# Fitting an antibody to ApaG

Let's begin with a glutamine. It sits on a loop of our target, Protein ApaG from Vibrio atlanticus, and all three heavy-chain binding loops of our starting antibody Fv converge on it.

The target: MDISTPCIKCQVHSKYIEEQSEPSKNRYVFAYIITIKNLSKTTVQLMSRSWLITDSNGKQLTIEGDGVVGQQPVIEANDEYTYTSGTVIETPVGVMQGHYVMTDHKGIDFITEVDPFRLAIPNILN

The starting design: VH: QVQLVQSGAEVKKPGASVKVSCKASGYLFTSYAIHWVRQAPGQGLEWMGYIFTATGKTKYNEKFKGKATMTSDTSASTAYMELSSLRSDDTAVYYCARTEPGTASLLYWGQGTTVTVSS VL: DIVMTQSPSTLSASVGDRVTITCKASQSIIQLIAWYQQKPGKAPKLLISDFNTLQSGVPSRFSGSGSGTEFTLTISSLQPDDFATYFCQQHYDDISTFGQGTKLEIK

A model of the two together, with the target as the first chain:
């Protein structure tokens, strides 16, 4: 029997929060808004998250936990779920990546990867 | 239309236990954690922990580990919080609460359950 | 645990006054703070989520702001209905914590 992973797409929008940041103390605050789209024909549920955050100095922070924002959302076929969270890094640029553990309509766990995305202050020039 | 309805007030002796219920309606019960918050008479709010109702996994404020036990019954859409070995300083109002969608802010609250521990 | 230090503990004010209530976090909580109003015998009511987002039905005289680890709830012109106890709550960490509360009393 051939088992396929449900098609889930994650869209991320990050934003530098200048008014909460303090560059003179190496504190750079970012919010990120994540939209999780269920492109499959069946219901899925988000169970847990795992994040790796890497700053420009190569310092890494791992965040793992059940659910997101105190929820394990059930996402119906062709529907989506949006939430906001945030993080603090010690450099003006960093990268965030990770995955969700989800369950399909049969109760079988699967992984949804989140492509790496930048956390960067505005107007970063090379 | 989201509602959290808690069980009625309880009067207990020291050393007893009590189990407070929180019946949810108007949403998919397994999509959200149920949080528990304590308020002693004339005091502030104290977050006790939450239970993810889909899995039964819990997170406790360390202060309440060993005192509180959170469970749920998905077939009844009901969360429970049990307090063991009651002392007079466990006298408080106990609230259940649920977050708003997409944030961890507590938007929906039960009416509260008063637990009184007296000799 | 992230400690939320709320001040003042009691505030006396008159109708029409502008008041501010402050919470200081022991470490960064980003924008992940909520503000609640509680009247005697009632459950808390969520006023503001995620730093400065007003809940539906909350009057626009309520606002949230902050800088660094210090966050402020402001009521621009007090009304009789605003005399209550106010709490902040951080929800950045898996272990959530409330401030101690501010009782807003009529002068």
């Amino acid at each position: 029997m051939d088992i396929s992973t449900p098609c889930i797409k994650c869209q991320v929008h990050s934003k530098y929060i200048e008014e909460q940041s303090e560059p003179s103390k190496n504190r750079y605050v970012f919010a990120y808004i994540i939209t999780i789209k269920n492109l499959s024909k069946t219901t899925v549920q988000l169970m847990s998250r795992s994040w790796l955050i890497t700053d420009s100095n190569g310092k890494q922070l791992t965040i793992e936990g059940d659910g997101v924002v105190g929820q394990q959302p059930v996402i119906e076929a062709n529907d989506e779920y949006t939430y906001t969270s945030g993080t603090v890094i010690e450099t003006p640029v960093g990268v965030m990546q990770g995955h969700y553990v989800m369950t399909d309509h049969k109760g079988i766990d699967f992984i949804t990867e989140v492509d790496p995305f930048r956390l960067a202050i505005p107007n970063i020039l090379n | 239309q989201v509602q959290l309805v808690q069980s009625g007030a309880e009067v207990k002796k020291p050393g007893a236990s009590v189990k407070v219920s929180c019946k949810a309606s108007g949403y998919l019960f397994t999509s959200y954690a149920i949080h528990w918050v304590r308020q002693a008479p004339g005091q502030g709010l104290e977050w006790m922990g939450y239970i993810f109702t889909a899995t039964g996994k819990t997170k406790y404020n360390e202060k309440f580990k060993g005192k509180a036990t959170m469970t749920s019954d998905t077939s009844a859409s009901t969360a429970y919080m049990e307090l063991s070995s009651l002392r007079s300083d466990d006298t408080a109002v106990y609230y259940c609460a649920r977050t708003e969608p997409g944030t961890a802010s507590l938007l929906y609250w039960g009416q509260g359950t008063t637990v009184t521990v007296s000799s | 645990d992230i400690v939320m230090t709320q001040s003042p503990s009691t505030l006396s004010a008159s109708v029409g006054d502008r008041v501010t209530i402050t919470c200081k976090a022991s470490q960064s909580i980003i924008q992940l703070i909520a503000w609640y109003q509680q009247k005697p015998g009632k459950a808390p009511k969520l006023l503001i989520s995620d730093f400065n987002t007003l809940q539906s039905g909350v009057p626009s005289r309520f606002s949230g702001s902050g800088s660094g680890t210090e966050f402020t709830l402001t009521i621009s012109s007090l009304q009789p209905d605003d005399f209550a106890t106010y709490f902040c709550q951080q929800h950045y960490d898996d272990i959530s914590t409330f401030g101690q509360g501010t009782k807003l009393e009529i002068k």

That glutamine is Gln71. Antibody residues carry HC or LC, for heavy or light chain, and are numbered sequentially along each; unlabelled residues are the target's. Every structure and outcome here comes from computation, with nothing measured at the bench.

## LC Asp93→Asn

This aspartate, in CDR-L3, has no lasting contact with the target. The short version for LC Asp93→Asn: likely no change in predicted binding. Asparagine finds no partner either, though some contacts shift elsewhere. The starting design remains the running best.

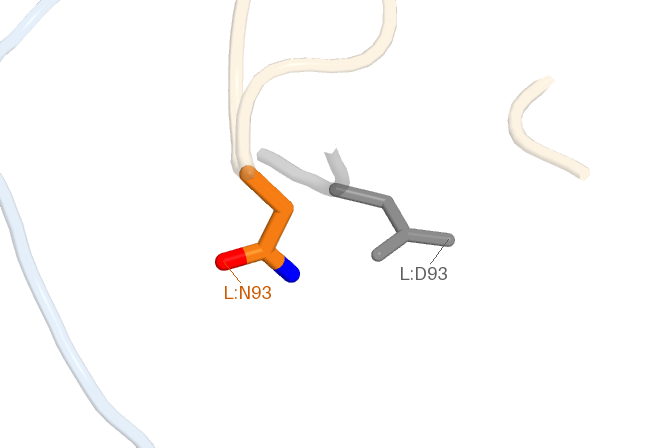
LC Asp93→Asn, old side chain gray and new orange, with no target residue (blue in other close-ups) near enough to draw. The close-ups each come from a single predicted structure, whose polar contacts are dashed; the text follows the consensus of the predictions, so the two can differ.

## HC Ala33→Leu/HC Phe52→Asn/HC Glu100→Ala/LC Phe51→Tyr

HC Phe52, in CDR-H2, lies against Asp66, Gly70, Gln71 and Gln72, and the HC Glu100 backbone hydrogen-bonds to Gln71. HC Ala33 grazes Gly70, and LC Phe51 grazes Glu19 and Gln20. Given these four substitutions, the binder is expected to bind about as before, so we leave them behind.

HC Leu33 settles against Gly70 with a backbone hydrogen bond, HC Asn52 bonds to Asp66, and HC Ala100 keeps the bond to Gln71. However, HC Lys57 loses its salt bridge to Asp66, and CDR-H1 loses bonds to Gln45 and Val74. Gains and losses may simply cancel.

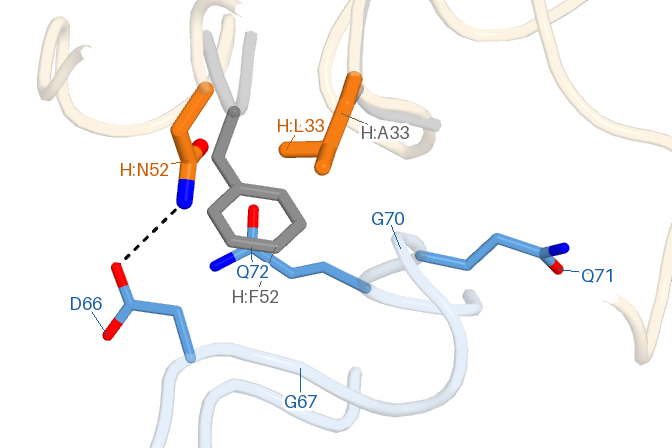
HC Phe52→Asn/HC Ala33→Leu beside target Asp66, Gly70, Gln71 and Gln72.

## HC Gly102→Tyr

Now to CDR-H3, where this glycine's backbone hydrogen-bonds to Gln71, Tyr81 and Thr84. The substitution reduces predicted affinity, and we drop it. The mutant has no reliable pose, so we can only infer that such a close backbone approach leaves little room for a ring.

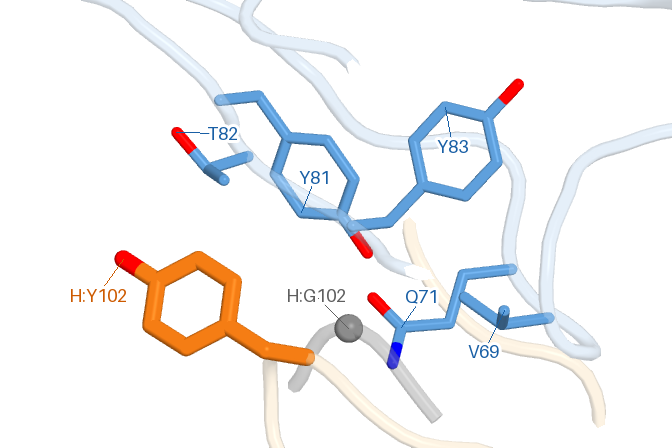
HC Gly102→Tyr with target Val69, Gln71, Tyr81, Thr82 and Tyr83.

## HC Phe52→Asn

Here the ring covering Asp66 and the Gln71 loop is replaced on its own. In short: likely worse binding, by prediction, so it is not kept. The antibody can no longer be placed with confidence. Asparagine probably cannot supply the ring's broad packing, and its companions in the earlier mutant may have compensated.

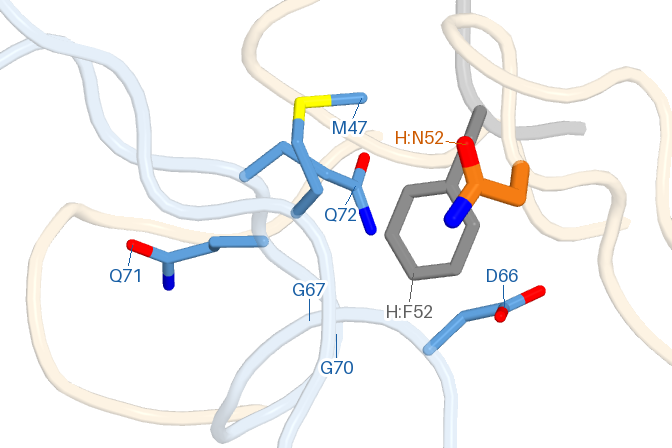
HC Phe52→Asn with target Met47, Asp66, Gly70, Gln71 and Gln72.

## HC Thr99→Val

This CDR-H3 threonine hydrogen-bonds to Gln71. If the binder is given valine, it is predicted to bind much the same, and the running best stands. Valine, similar in shape but without a hydroxyl, rests against Gln71, while LC Gln31 gains a bond to Glu19. The threonine's hydrogen bond looks dispensable.

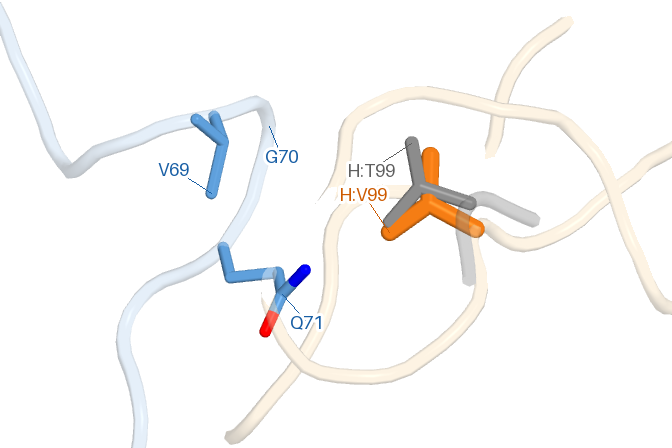
HC Thr99→Val beside target Val69, Gly70 and Gln71.

## HC Thr30→His/HC Ser31→Ile/HC Tyr32→Gln/HC Gly102→Val

In CDR-H1, the HC Thr30 backbone bonds to Gln45, HC Ser31 bonds to the backbones of Gln72 and Val74, and HC Tyr32 leans on Gln71. HC Gly102 holds Gln71, Tyr81 and Thr84. These substitutions sharply reduce predicted affinity and are discarded. No trustworthy pose emerges. Losing the glycine is a plausible cause, but we cannot separate it from the rest.

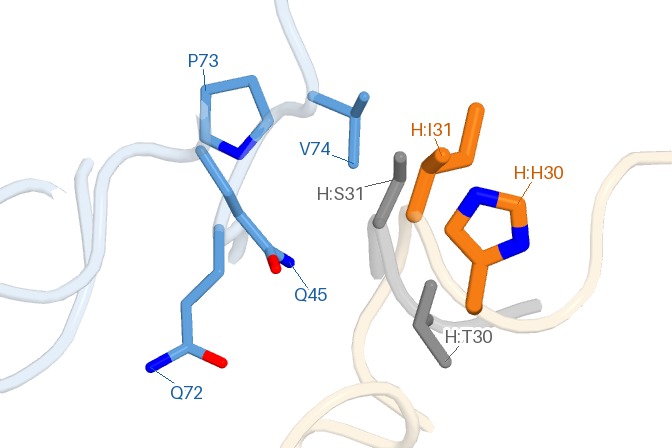
HC Ser31→Ile/HC Thr30→His with target Gln45, Gln72, Pro73 and Val74.

## HC Thr103→Lys/HC Ala104→Leu/LC Ile30→Asn/LC Phe51→Tyr

The HC Thr103 backbone bonds to Gln71, and HC Ala104 sits against Val69. LC Ile30 covers Val29, Gly86 and Thr87, while LC Phe51 brushes Glu19 and Gln20. The short version: far worse predicted binding, and nothing carried forward. Without a dependable pose, we can only suspect crowding near Val69, or a polar amide where nonpolar packing used to be.

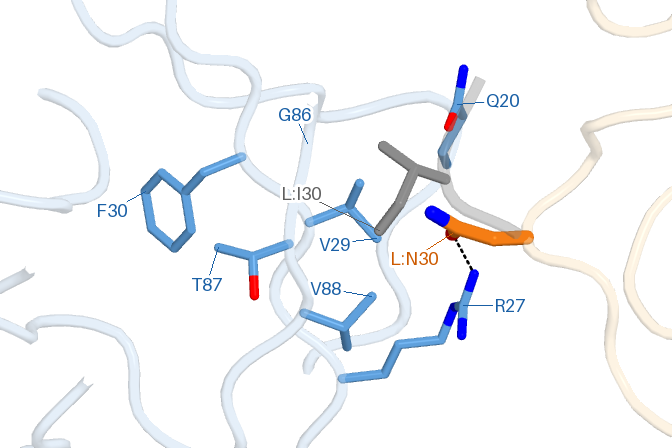
LC Ile30→Asn with target Val29, Gly86, Thr87 and their neighbours.

## HC Ser31→Asn/HC Thr99→Leu/HC Gly102→Met/LC Asp50→Ser

All three original heavy-chain residues hydrogen-bond to the Gln71 loop, whereas LC Asp50 only skims Thr84. Given this set, the binder is expected to bind far worse, so we set it aside. Its placement is uncertain, and contacts cannot name a culprit. Notice, though, that HC Gly102 has again acquired a side chain.

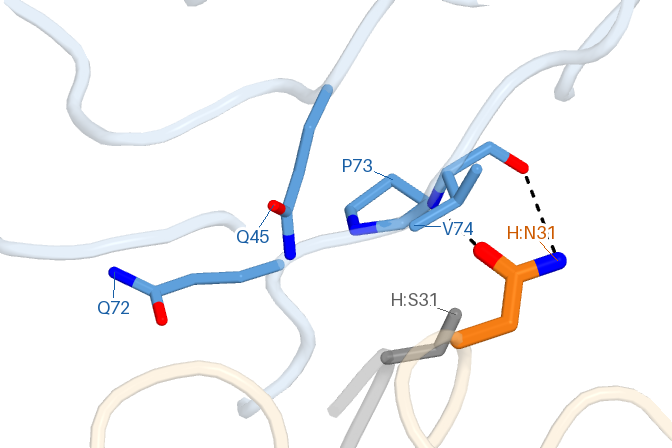
HC Ser31→Asn with target Gln45, Gln72, Pro73 and Val74.

## HC Thr99→Tyr

We return to the threonine that bonds to Gln71. This substitution greatly reduces computed affinity, and the starting design stays our running best. No convincing pose remains. Since valine was tolerated, the likely trouble is the bulk of tyrosine more than the missing bond.

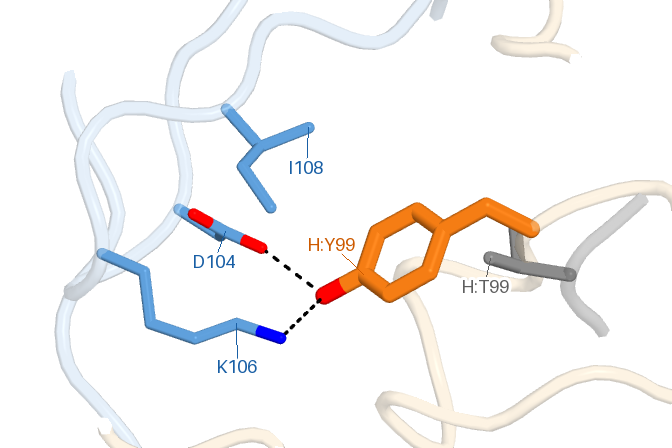
HC Thr99→Tyr, with the old binder laid onto the new pose, near target Asp104, Lys106 and Ile108.

## HC Thr30→Ile

This CDR-H1 threonine reaches Gln45 through a backbone hydrogen bond. The short version for HC Thr30→Ile: likely better binding, as modelled. The bond survives, and isoleucine adds packing against Val74. Pairing two nonpolar side chains plausibly explains the gain, and this mutant becomes the running best.

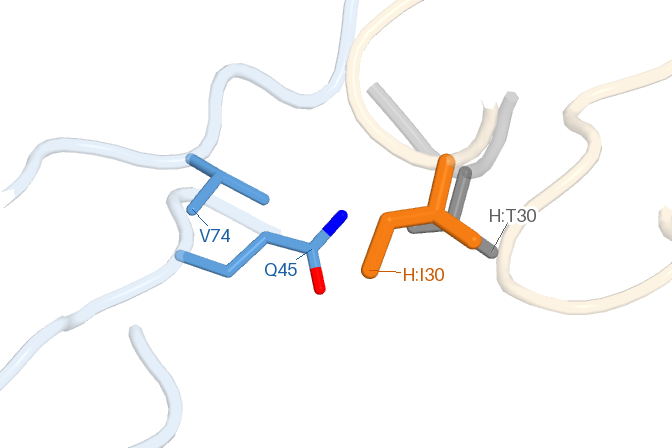
HC Thr30→Ile beside target Gln45 and Val74.

## HC Tyr32→Gln/HC Lys57→His/HC Thr103→Tyr/LC Ser28→Trp

HC Tyr32 and the HC Thr103 backbone engage Gln71, HC Lys57 forms a salt bridge with Asp66, and LC Ser28 just reaches Arg27. If the binder is given these substitutions, it is predicted to bind worse, so we keep none.

HC Gln32 and HC Tyr103 both bond to Gln71, and LC Trp28 lies against Arg27. But HC His57 hardly meets Asp66, and HC Ser31 loses its bond to Val74. Such losses may outweigh the gains, though no single substitution can be blamed.

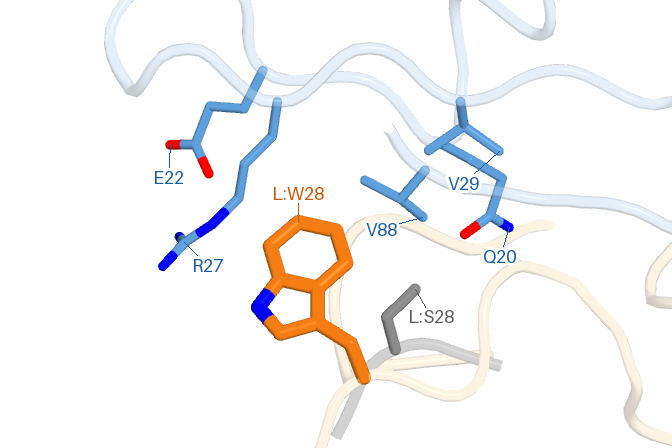
LC Ser28→Trp with target Gln20, Glu22, Arg27, Val29 and Val88.

## LC Ile30→Val

In the running best, this CDR-L1 isoleucine rests on Val29 and Gly86, both on target strands. The substitution greatly enhances predicted affinity, and we carry it forward.

Valine, one carbon smaller, keeps both contacts and also meets Thr87. Elsewhere, LC Leu32 meets Ser85, LC Gln31 bonds to Gln20, and HC Ala33 gains a backbone bond to Gly70. Perhaps a shorter, still nonpolar side chain lets both chains seat more closely.

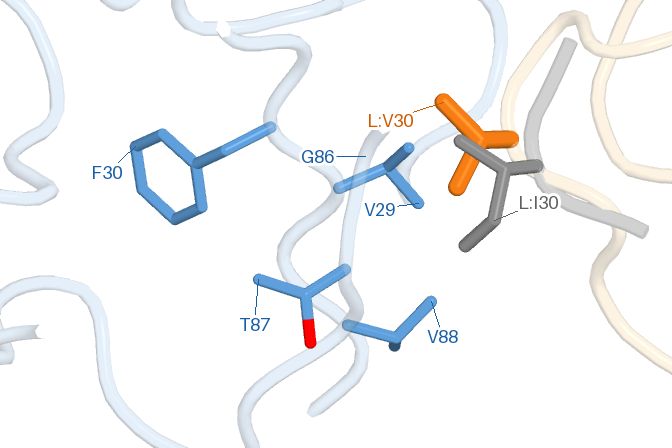
LC Ile30→Val with target Val29, Phe30, Gly86, Thr87 and Val88.

## LC Asp93→Asn

We meet this aspartate again, still without a steady partner, now in the updated running best. In brief: likely worse binding in the prediction, so aspartate stays. Asparagine makes no lasting contact, yet hydrogen bonds to Gly70, Tyr81 and Glu19 disappear elsewhere. Local contacts do not explain why a previously neutral substitution now carries a cost.

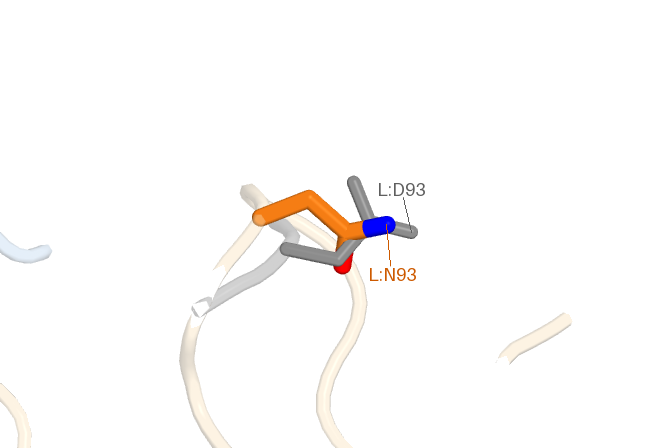
LC Asp93→Asn, with no target residue close enough to draw.

## HC Thr55→Ser/HC Thr99→Asn/HC Glu100→Gln/LC Gln31→Asn

HC Thr55 grazes Met47 and Gln72, while HC Thr99 and the HC Glu100 backbone bond to Gln71. LC Gln31 touches Ile17 and bonds to Glu19 and Gln20. Given these four substitutions, the binder is expected to bind slightly better, making this mutant the running best.

HC Ser55 now bonds to Gln72, and HC Asn99 bonds to the Val69 backbone while resting on Gly70. HC Gln100 only brushes Gln71, LC Asn31 lies against Gln20, and the Asp66 salt bridge goes. The new bonds may narrowly repay the losses, but the credit belongs to the set.

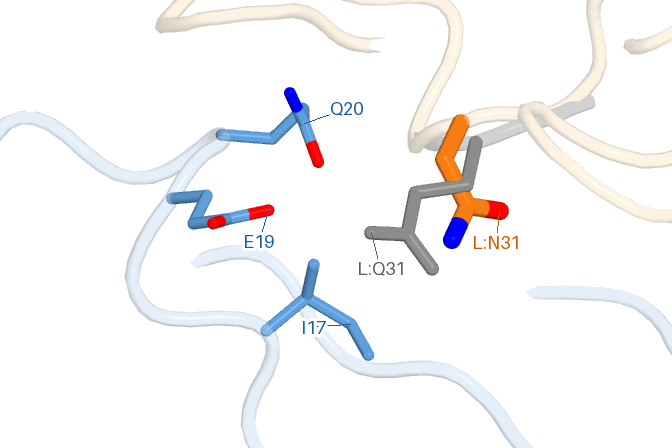
LC Gln31→Asn beside target Ile17, Glu19 and Gln20.

## What ApaG asks of a binder

Our overall best combines HC Thr30→Ile/HC Thr55→Ser/HC Thr99→Asn/HC Glu100→Gln/LC Ile30→Val/LC Gln31→Asn. It is predicted to bind far better than the start, with a confidently modelled interface.

The final design: VH: QVQLVQSGAEVKKPGASVKVSCKASGYLFISYAIHWVRQAPGQGLEWMGYIFTASGKTKYNEKFKGKATMTSDTSASTAYMELSSLRSDDTAVYYCARNQPGTASLLYWGQGTTVTVSS VL: DIVMTQSPSTLSASVGDRVTITCKASQSIVNLIAWYQQKPGKAPKLLISDFNTLQSGVPSRFSGSGSGTEFTLTISSLQPDDFATYFCQQHYDDISTFGQGTKLEIK

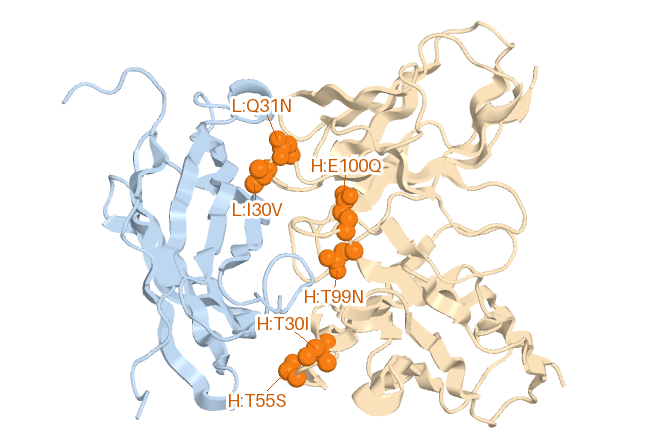
The whole final complex, target pale blue and binder pale orange, with side chains that differ from the start as orange spheres.

So what do the predictions favor? First, surround the loop from Val69 to Val74. That means backbone hydrogen bonds from CDR-H1, an aromatic ring at HC position 52, a compact residue at HC position 99, and glycine at HC position 102, pairing with the Thr84 backbone.

Second, fit nonpolar side chains to their patches: HC Ile30 against Val74, and the smaller LC Val30 against Val29, Gly86 and Thr87. The favored design also retains light-chain contacts with Glu19 and Gln20, and a salt bridge from LC Asp94 to Arg49.

Finally, the predictions discourage replacing HC Gly102, putting a large ring at HC position 99, or exchanging HC Phe52 alone for asparagine. They also favor keeping LC Asp93, a reminder that a substitution tolerated in one design can be costly in another.